Editing a nanobody against a Halomonas integrase domain

The target is an integrase arm-type DNA-binding domain-containing protein from Halomonas.

Target sequence: MSANNERRPLNQFNVRRLIDTEGWSEVWDTEVSGFHVRKTSKSASYRLSYRHPITHKRHTLTLGRADQIAFRDAKEAAAQTVSMLARQALSQQVEAVYNQCSATNQSS

Starting nanobody, numbered sequentially along the chain: EVQLVESGGGLVQTGDSLRLSCAASGSPLVIIFMAWFRQAPGKQRELVARVSVTGSTDYADFAKVRFTISRDTAKQTVYLQMSSLRPEDTAVYYCAVFLNDKDYWGQGTQVTVSS

Predicted complex (target, then binder):
């Protein structure tokens, strides 16, 4: 099936239903890019997948277990992390442009 | 690795105020919970207060009126404003961060309240 079967707007209620369902599953939030719930037979965790703004490598990190942290806190941490990473990527681009301009001025 | 740097401790008199600060660095994620704990000589370490990324707070009963926890998420920094200090508040105060599968602790800062 398509990736759309594994994507939905996550909330505390549909995450709770997912946790109560048997089997493995992974459901990706449609609102915060990279934020998802991974359920195994033993536990469920909130996770964030992202591309590192400097190395460009993809990472997936666990935010915490669903039975230990509130959904709202996990989603907010994910959203603010995405914003932080975007600002880091922008800063790297600005510095690269500045260095290019400085090198051109020195070479002339 | 998350590193925690505490400041603001010291020797004060009964009735004084102090503001503790703790900056976290090295986290790849925005930290969900930041907290202060304290440990008096011969006692177990106890929660003073914690604050979540959404601003939800939890205080020990002894801290509820006199202490205020806050955070600056952009700086990944947590603060503890302590007012009306008493000799019973004398302890080492520890900053704590809970991230992923690990707990991170600062070295602690001594707060001593004289009569």
């Amino acid at each position: 099936m398509s990736a759309n079967n594994e994507r939905r707007p996550l909330n505390q209620f549909n995450v709770r239903r997912l946790i109560d369902t048997e089997g493995w599953s992974e459901v990706w939030d449609t609102e915060v890019s990279g934020f998802h719930v991974r359920k195994t037979s033993k536990s469920a965790s909130y996770r964030l997948s992202y591309r590192h703004p400097i190395t460009h490598k993809r990472h997936t990190l666990t935010l915490g277990r669903a039975d230990q942290i509130a959904f709202r806190d996990a989603k907010e941490a994910a959203a603010q992390t995405v914003s932080m990473l975007a600002r880091q990527a922008l800063s790297q681009q600005v510095e690269a442009v500045y260095n290019q301009c400085s090198a051109t001025n020195q070479s002339s | 690795e998350v590193q925690l740097v505490e400041s603001g401790g010291g020797l004060v008199q009964t009735g004084d105020s102090l503001r503790l600060s703790c900056a976290a660095s090295g986290s790849p994620l925005v930290i969900i919970f930041m907290a202060w704990f304290r440990q008096a000589p011969g006692k177990q370490r106890e929660l003073v207060a914690r604050v979540s990324v959404t601003g939800s707070t939890d205080y020990a009963d002894f801290a509820k009126v006199r202490f205020t926890i806050s955070r600056d998420t952009a700086k990944q920094t947590v603060y503890l404003q302590m007012s009306s200090l008493r000799p019973e508040d004398t302890a080492v105060y520890y900053c704590a961060v809970f991230l992923n599968d690990k707990d991170y602790w600062g070295q602690g800062t001594q707060v001593t309240v004289s009569s």

All structures here, and all verdicts on whether an edit helps binding, are computed rather than measured.

What do P28A, I32F and N100Y do to the starting design, our first baseline? In the binder's CDR1, Pro28 touches target Leu61, and Ile32 meets target Leu63, Ile69 and Ala77. CDR3's Asn100 grazes target Thr62.

Result: The mutant ranks far lower, with no reliable pose. Phenylalanine may crowd Ile32's hydrophobic site, but any edit could be responsible.

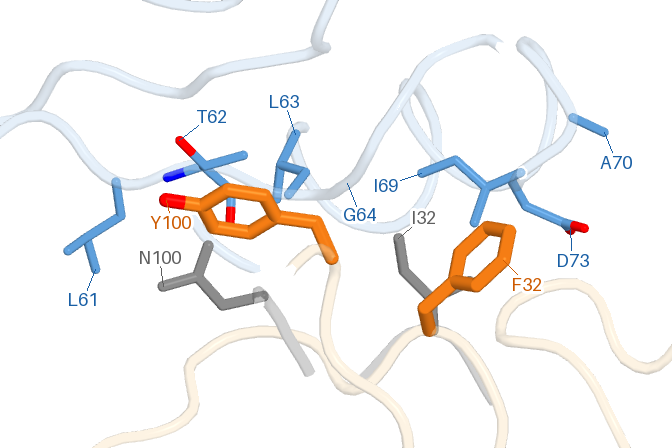
I32F and N100Y overlaid on the baseline pose near target Thr62, Leu63 and Ile69, with old side chains gray, new ones orange and target residues blue. Dashes in these pictures mark polar contacts in a single prediction; the discussion ignores those that don't recur across predictions.

How do V30Y, F33N and N100Q fare? Binder Val30 lies against the target's helical Ala77, Gln80 and Thr81. Phe33 brushes target Ile69 and Asp73, and Asn100 skims target Thr62.

Result: The predicted effect is negative. Tyr30 keeps a backbone hydrogen bond to target Thr81 but trades packing there for Met84. Asn33 only grazes target Ile69, Gln100 rests on Thr62, and binder Val53 leaves target Ala77. Tyrosine's bulk may disturb the fit against the helix.

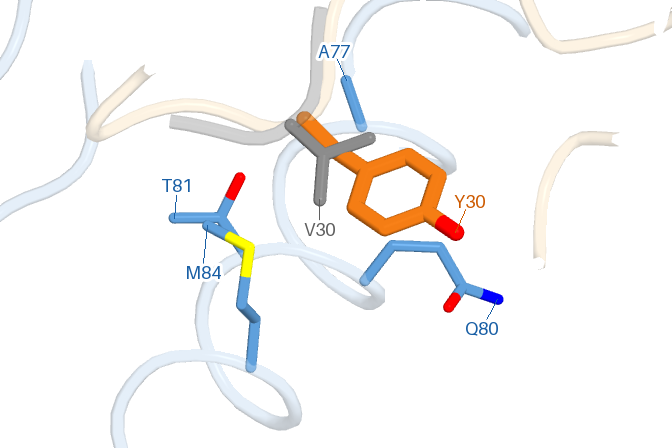
V30Y beside target Ala77, Gln80, Thr81 and Met84.

What about P28M, V30D and V53N? Binder Pro28 contacts target Leu61, while Val30 and CDR2's Val53 cover the target helix from Asp73 to Thr81.

Result: Binding is predicted to be far worse, and no dependable pose emerges. Polar replacements for both valines plausibly suit the surface around target Ala77 poorly.

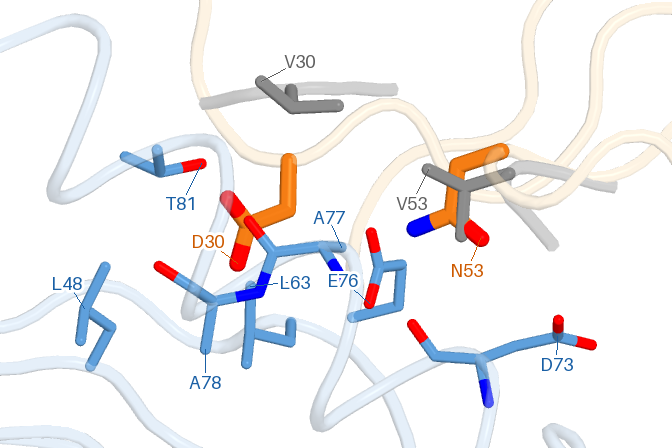
V30D and V53N overlaid on the baseline pose near target Asp73, Ala77 and Thr81.

How does the complex respond to V30T, T54R and N100S? Binder Thr54 touches target Arg72 and Glu76 and hydrogen-bonds to Asp73. Val30 sits on the target helix, and Asn100 near target Thr62.

Result: The mutant ranks far lower, and its pose shifts. Arg54 forms a salt bridge with target Asp73 but approaches the like-charged Arg72. Ser100 bonds to target Thr62's backbone, while binder Thr30 and Val53 both lose target Ala77. Repulsion and lost packing may outweigh the new bonds.

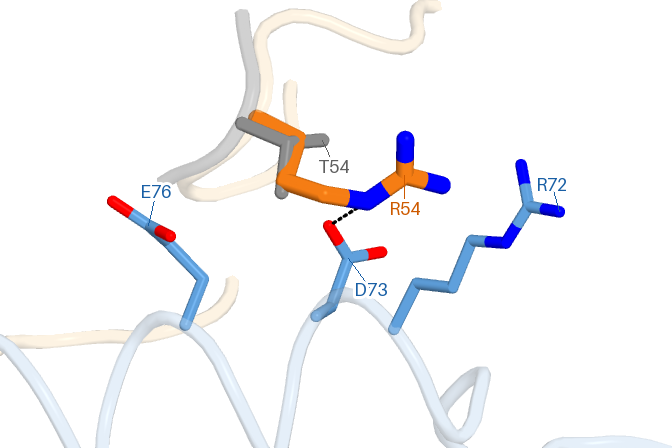
T54R among target Arg72, Asp73 and Glu76.

What follows from P28Y, L29Q and V53K? Binder Pro28 and Leu29 share target Leu61, with Leu29 also reaching Leu63. Val53 meets target Asp73, Glu76 and Ala77.

Result: A far weaker binder is expected, with no trustworthy pose. Putting polar and charged groups in place of hydrophobic contacts is a possible cause.

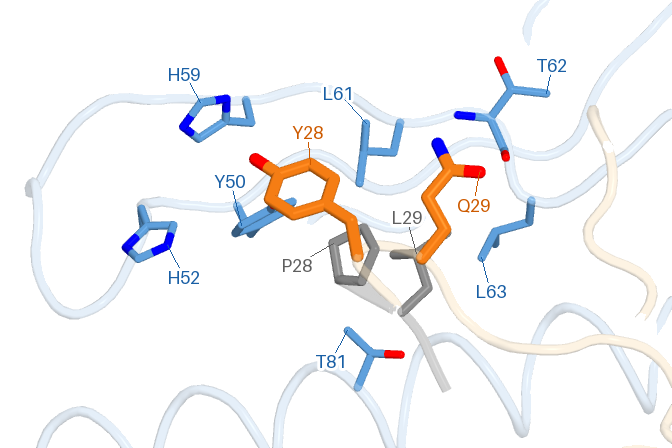
L29Q and P28Y overlaid on the baseline pose near target Tyr50, Leu61 and Leu63.

What does L29F do alone? Binder Leu29 rests on Leu61 and Leu63 in a target strand.

Result: The ranking is about the same, so the baseline stays. Phe29 keeps both leucines and reaches target Thr81, which binder Val30 stops packing against. Binder Thr54 gains a hydrogen bond to target Arg72. The ring seems to fit, with gains and losses balancing.

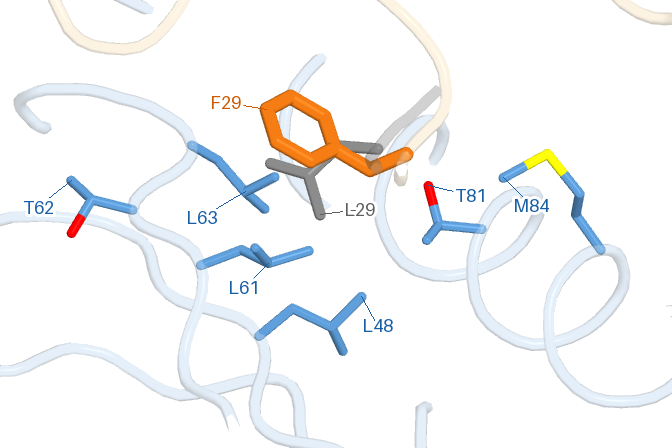
L29F beside target Leu61, Leu63 and Thr81.

Does D101N matter? Binder Asp101, in CDR3, has no lasting target contact.

Result: Predicted binding is essentially unchanged. Asn101 brushes target Thr62, and binder Asn100 bonds to that residue's backbone. The charge appears unimportant here.

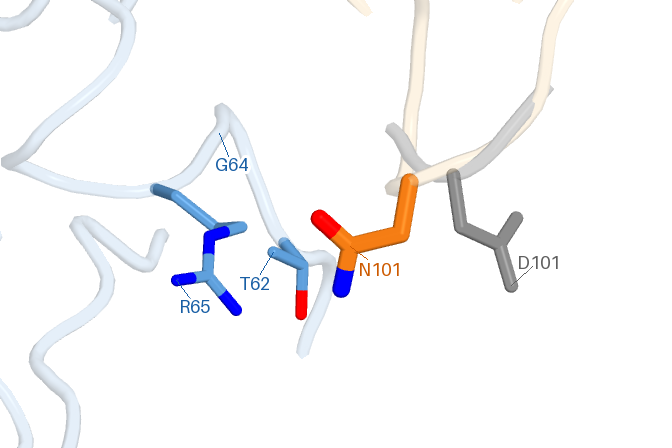
D101N near target Thr62, Gly64 and Arg65.

Where do L29Q, F33H and T54Y lead? Binder Leu29 touches target Leu61 and Leu63, Phe33 skims target Ile69 and Asp73, and Thr54 hydrogen-bonds to Asp73.

Result: The predicted effect is strongly negative, and the binder sits differently. Gln29 leaves target Leu63 and bonds to Thr62's backbone, His33 meets target Ile69, and Tyr54 moves to target Ala77, Gln80 and Thr81. These contacts apparently cannot replace the original ones.

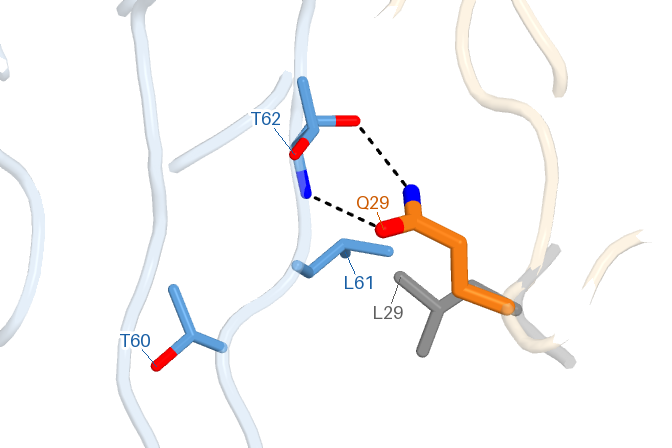
L29Q near target Thr60, Leu61 and Thr62, with the old binder overlaid on the new pose.

How do L29P, I32R and N100Q compare? Binder Leu29 and Ile32 both contact target Leu63, and Asn100 lightly touches target Thr62.

Result: This mutant ranks far lower and cannot be placed reliably. Proline may distort CDR1, and arginine would bring charge into a hydrophobic site.

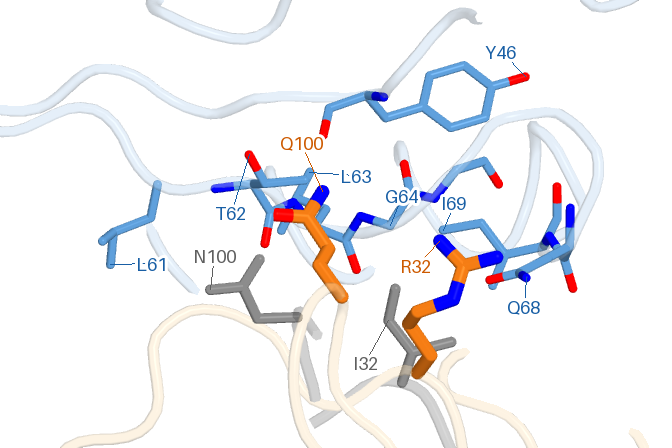
I32R and N100Q overlaid on the baseline pose near target Thr62, Leu63 and Ile69.

What happens with I32H, V53I and T54S? Binder Ile32 lies among target Leu63, Ile69 and Ala77, while Val53 and Thr54 both meet target Asp73 and Glu76.

Result: The mutant is predicted to bind far worse, and its pose is unresolved. The CDR2 edits are conservative, making polar His32 a suspect, though an unproven one.

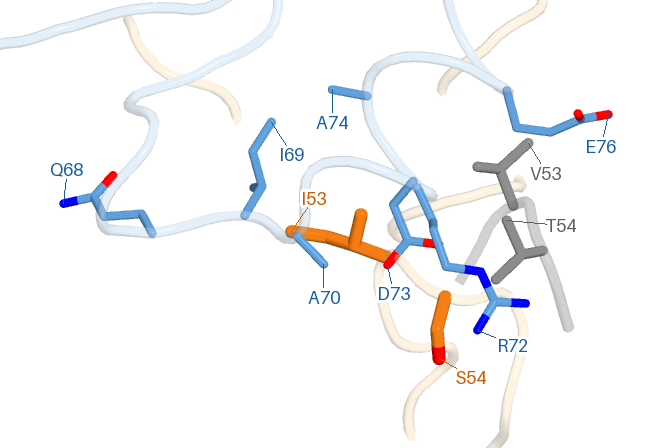
V53I and T54S overlaid on the baseline pose near target Arg72, Asp73 and Glu76.

What comes of F33Y? Binder Phe33 makes only glancing contact with target Ile69 and Asp73.

Result: The edit is predicted to stabilize the complex, and this mutant becomes the baseline. Tyr33 settles against both residues and hydrogen-bonds to target Asp73 and the backbone of Ala70. In CDR3, Phe98 gains target Ile69, and Asp101 meets target Thr62 and forms a backbone bond with Leu63. Binder Leu29 loses target Leu63, Val30 its bond to Thr81, and Val53 its contact with Ala77. The added hydroxyl probably helps by finding polar partners beside the ring's hydrophobic contact.

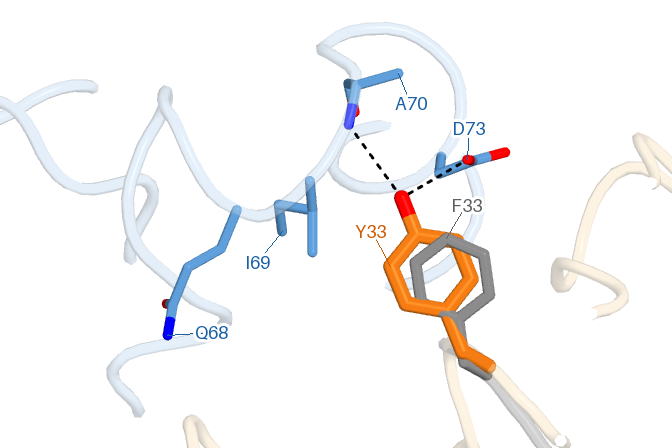
F33Y beside target Gln68, Ile69, Ala70 and Asp73.

What do L29F, V30A and V53I do to this baseline? Binder Leu29 now touches target Leu61, Val30 target Ala77, Gln80 and Thr81, and Val53 target Asp73 and Glu76.

Result: A stronger binder is expected, and all three edits carry forward. Phe29 spans target Tyr50, Leu61 and Thr81. Ala30 keeps target Ala77 and restores the backbone bond to Thr81, while Ile53 extends to Ala77 and Gln80. Binder Asn100 gains target Leu61 and Thr54 a backbone bond to Asp73, though Tyr33 loses its bonds to Ala70 and Asp73. Shrinking position 30 may make room for larger neighbors, but no edit can be credited alone.

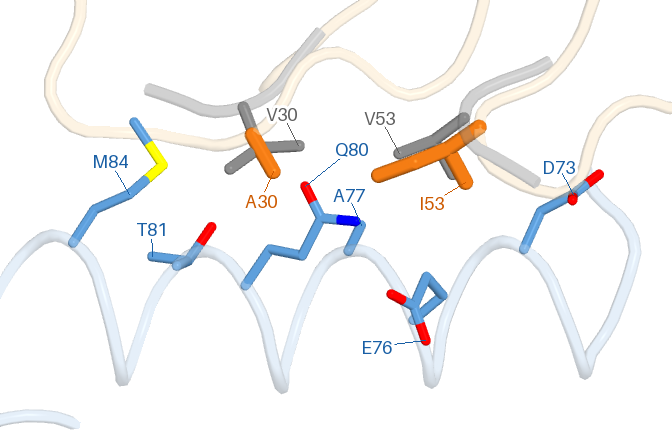
V53I and V30A along target Asp73, Glu76, Ala77, Gln80 and Thr81.

Does D101N matter in this setting? Binder Asp101 now touches target Thr62 and Gly64 and pairs backbone to backbone with Thr62 and Leu63.

Result: The predicted effect is neutral, and Asp101 stays. Asparagine keeps the same contacts, as suits bonds made through the main chain.

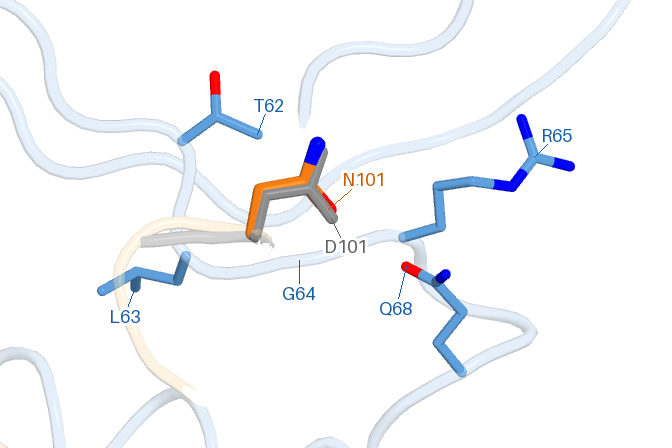
D101N beside target Thr62, Leu63 and Gly64.

How do P28R, F29L and I53M perform? Binder Pro28 now touches target Leu85, Phe29 target Tyr50, Leu61 and Thr81, and Ile53 the target helix from Asp73 to Gln80.

Result: They are predicted to destabilize the complex greatly. Arg28 bonds to target Gln88 and Met53 keeps isoleucine's partners, but Leu29 retains only target Leu61, which binder Asn100 loses. Thinner packing there may contribute, as may losing proline's rigidity.

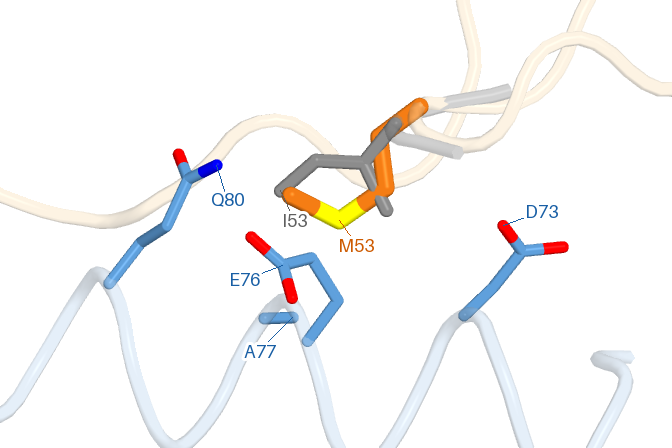
I53M beside target Asp73, Glu76, Ala77 and Gln80.

What does I53R do alone? Binder Ile53 covers target Ala77 and Gln80 along with the acidic Asp73 and Glu76.

Result: The mutant ranks lower. Arg53 keeps those partners and adds hydrogen bonds to Asp73 and Gln80, but no salt bridge. Binder Ile32 loses target Leu63 and Ala77, and Thr54 loses Glu76. The long, charged side chain seems to unsettle neighboring packing.

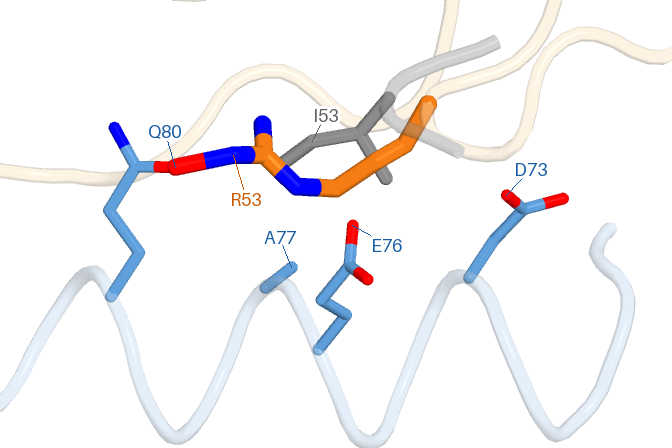
I53R beside target Asp73, Glu76, Ala77 and Gln80.

And I53K? Lysine replaces the same binder isoleucine against target Asp73, Glu76, Ala77 and Gln80.

Result: Predicted binding is far worse, with no credible pose. Despite the nearby acids, this site appears to prefer hydrophobic bulk to positive charge. The contacts do not explain why lysine fares worse than arginine.

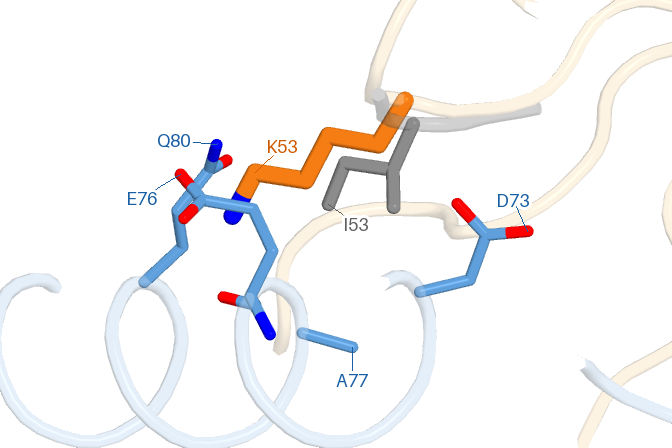
I53K overlaid on the baseline pose near target Asp73, Glu76, Ala77 and Gln80.

What is the effect of P28I, F29L and I53S? Binder Pro28 meets target Leu85, Phe29 target Tyr50, Leu61 and Thr81, and Ile53 the helix around target Ala77.

Result: This is expected to be a far weaker binder. Ile28 only skims target Met84, and Leu29 trades target Tyr50 for Met84. Ser53 hydrogen-bonds to target Asp73 and Gln80, but binder Ala30 and Ile32 lose target Ala77, and Ile32 also loses Leu63. Again, polar bonds seem a poor substitute for packing.

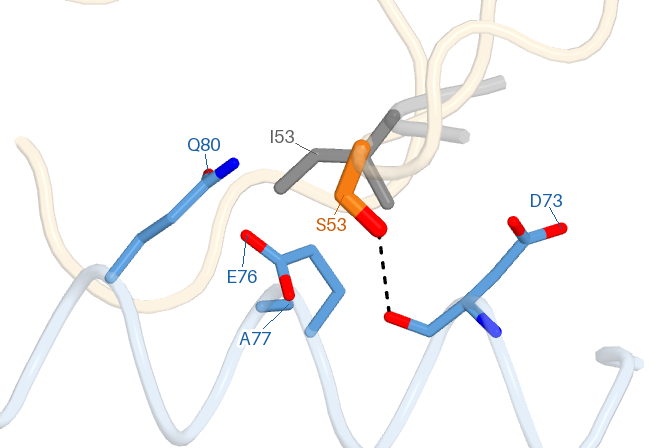
I53S beside target Asp73, Glu76, Ala77 and Gln80.

What do L99V, N100A and D103W bring to CDR3? Binder Asn100 rests on target Leu61, while Leu99 and Asp103 have no persistent target contact.

Result: The predicted effect is positive, and the edits are kept. Ala100 still touches target Leu61, Val99 and Trp103 make no steady contact, and binder Asp101 loses its backbone bond with target Thr62. Alanine may suit a leucine neighbor better, but the contacts do not explain the gain.

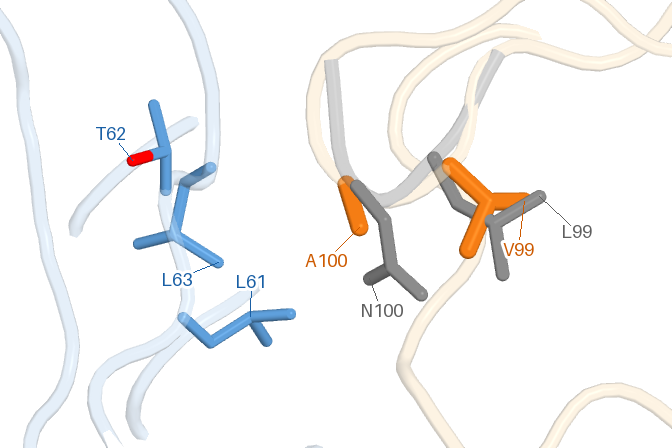
N100A and L99V near target Leu61, Thr62 and Leu63.

That mutant is the best overall, ranking far higher than the start with a confidently predicted interface. It carries L29F, V30A, F33Y, V53I, L99V, N100A and D103W.

Final sequence: EVQLVESGGGLVQTGDSLRLSCAASGSPFAIIYMAWFRQAPGKQRELVARVSITGSTDYADFAKVRFTISRDTAKQTVYLQMSSLRPEDTAVYYCAVFVADKWYWGQGTQVTVSS

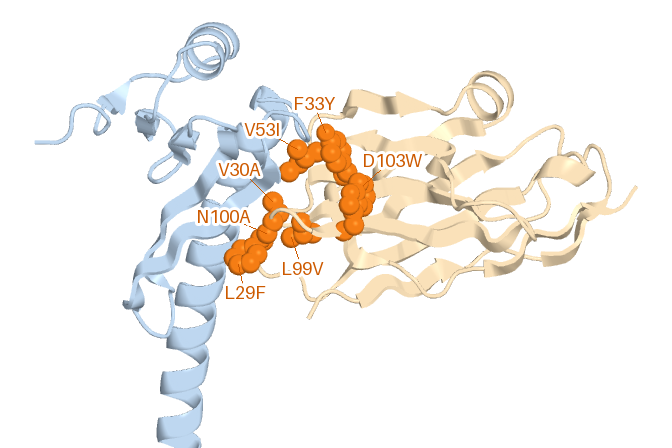
The final complex, with the target pale blue, the binder pale orange and side chains that differ from the start as orange spheres.

For this target, the predictions favor hydrophobic coverage of its Leu61, Leu63, Ile69 and Ala77. On the binder, that means phenylalanine at 29 reaching target Tyr50 and Leu61, a small residue at 30 whose backbone bonds to target Thr81, and isoleucines at 32 and 53 around target Ala77. Tyrosine at 33, the only gain traced to a single edit, finally lies against target Ile69 and bonds to Gln68's backbone.

The models also favor keeping the small hydroxyl residues Ser52 and Thr54, which hydrogen-bond to target Asp73. In CDR3, Phe98 and Ala100 cover target Ile69 and Leu61, while position 101 pairs with target Leu63's backbone and tolerates aspartate or asparagine.

The predictions argue most directly against positive charge at binder position 53. Less certainly, because those edits came in groups, they discourage replacing Pro28 or Ile32, putting polar residues at 29 or 30, and adding bulk at 30 or 54.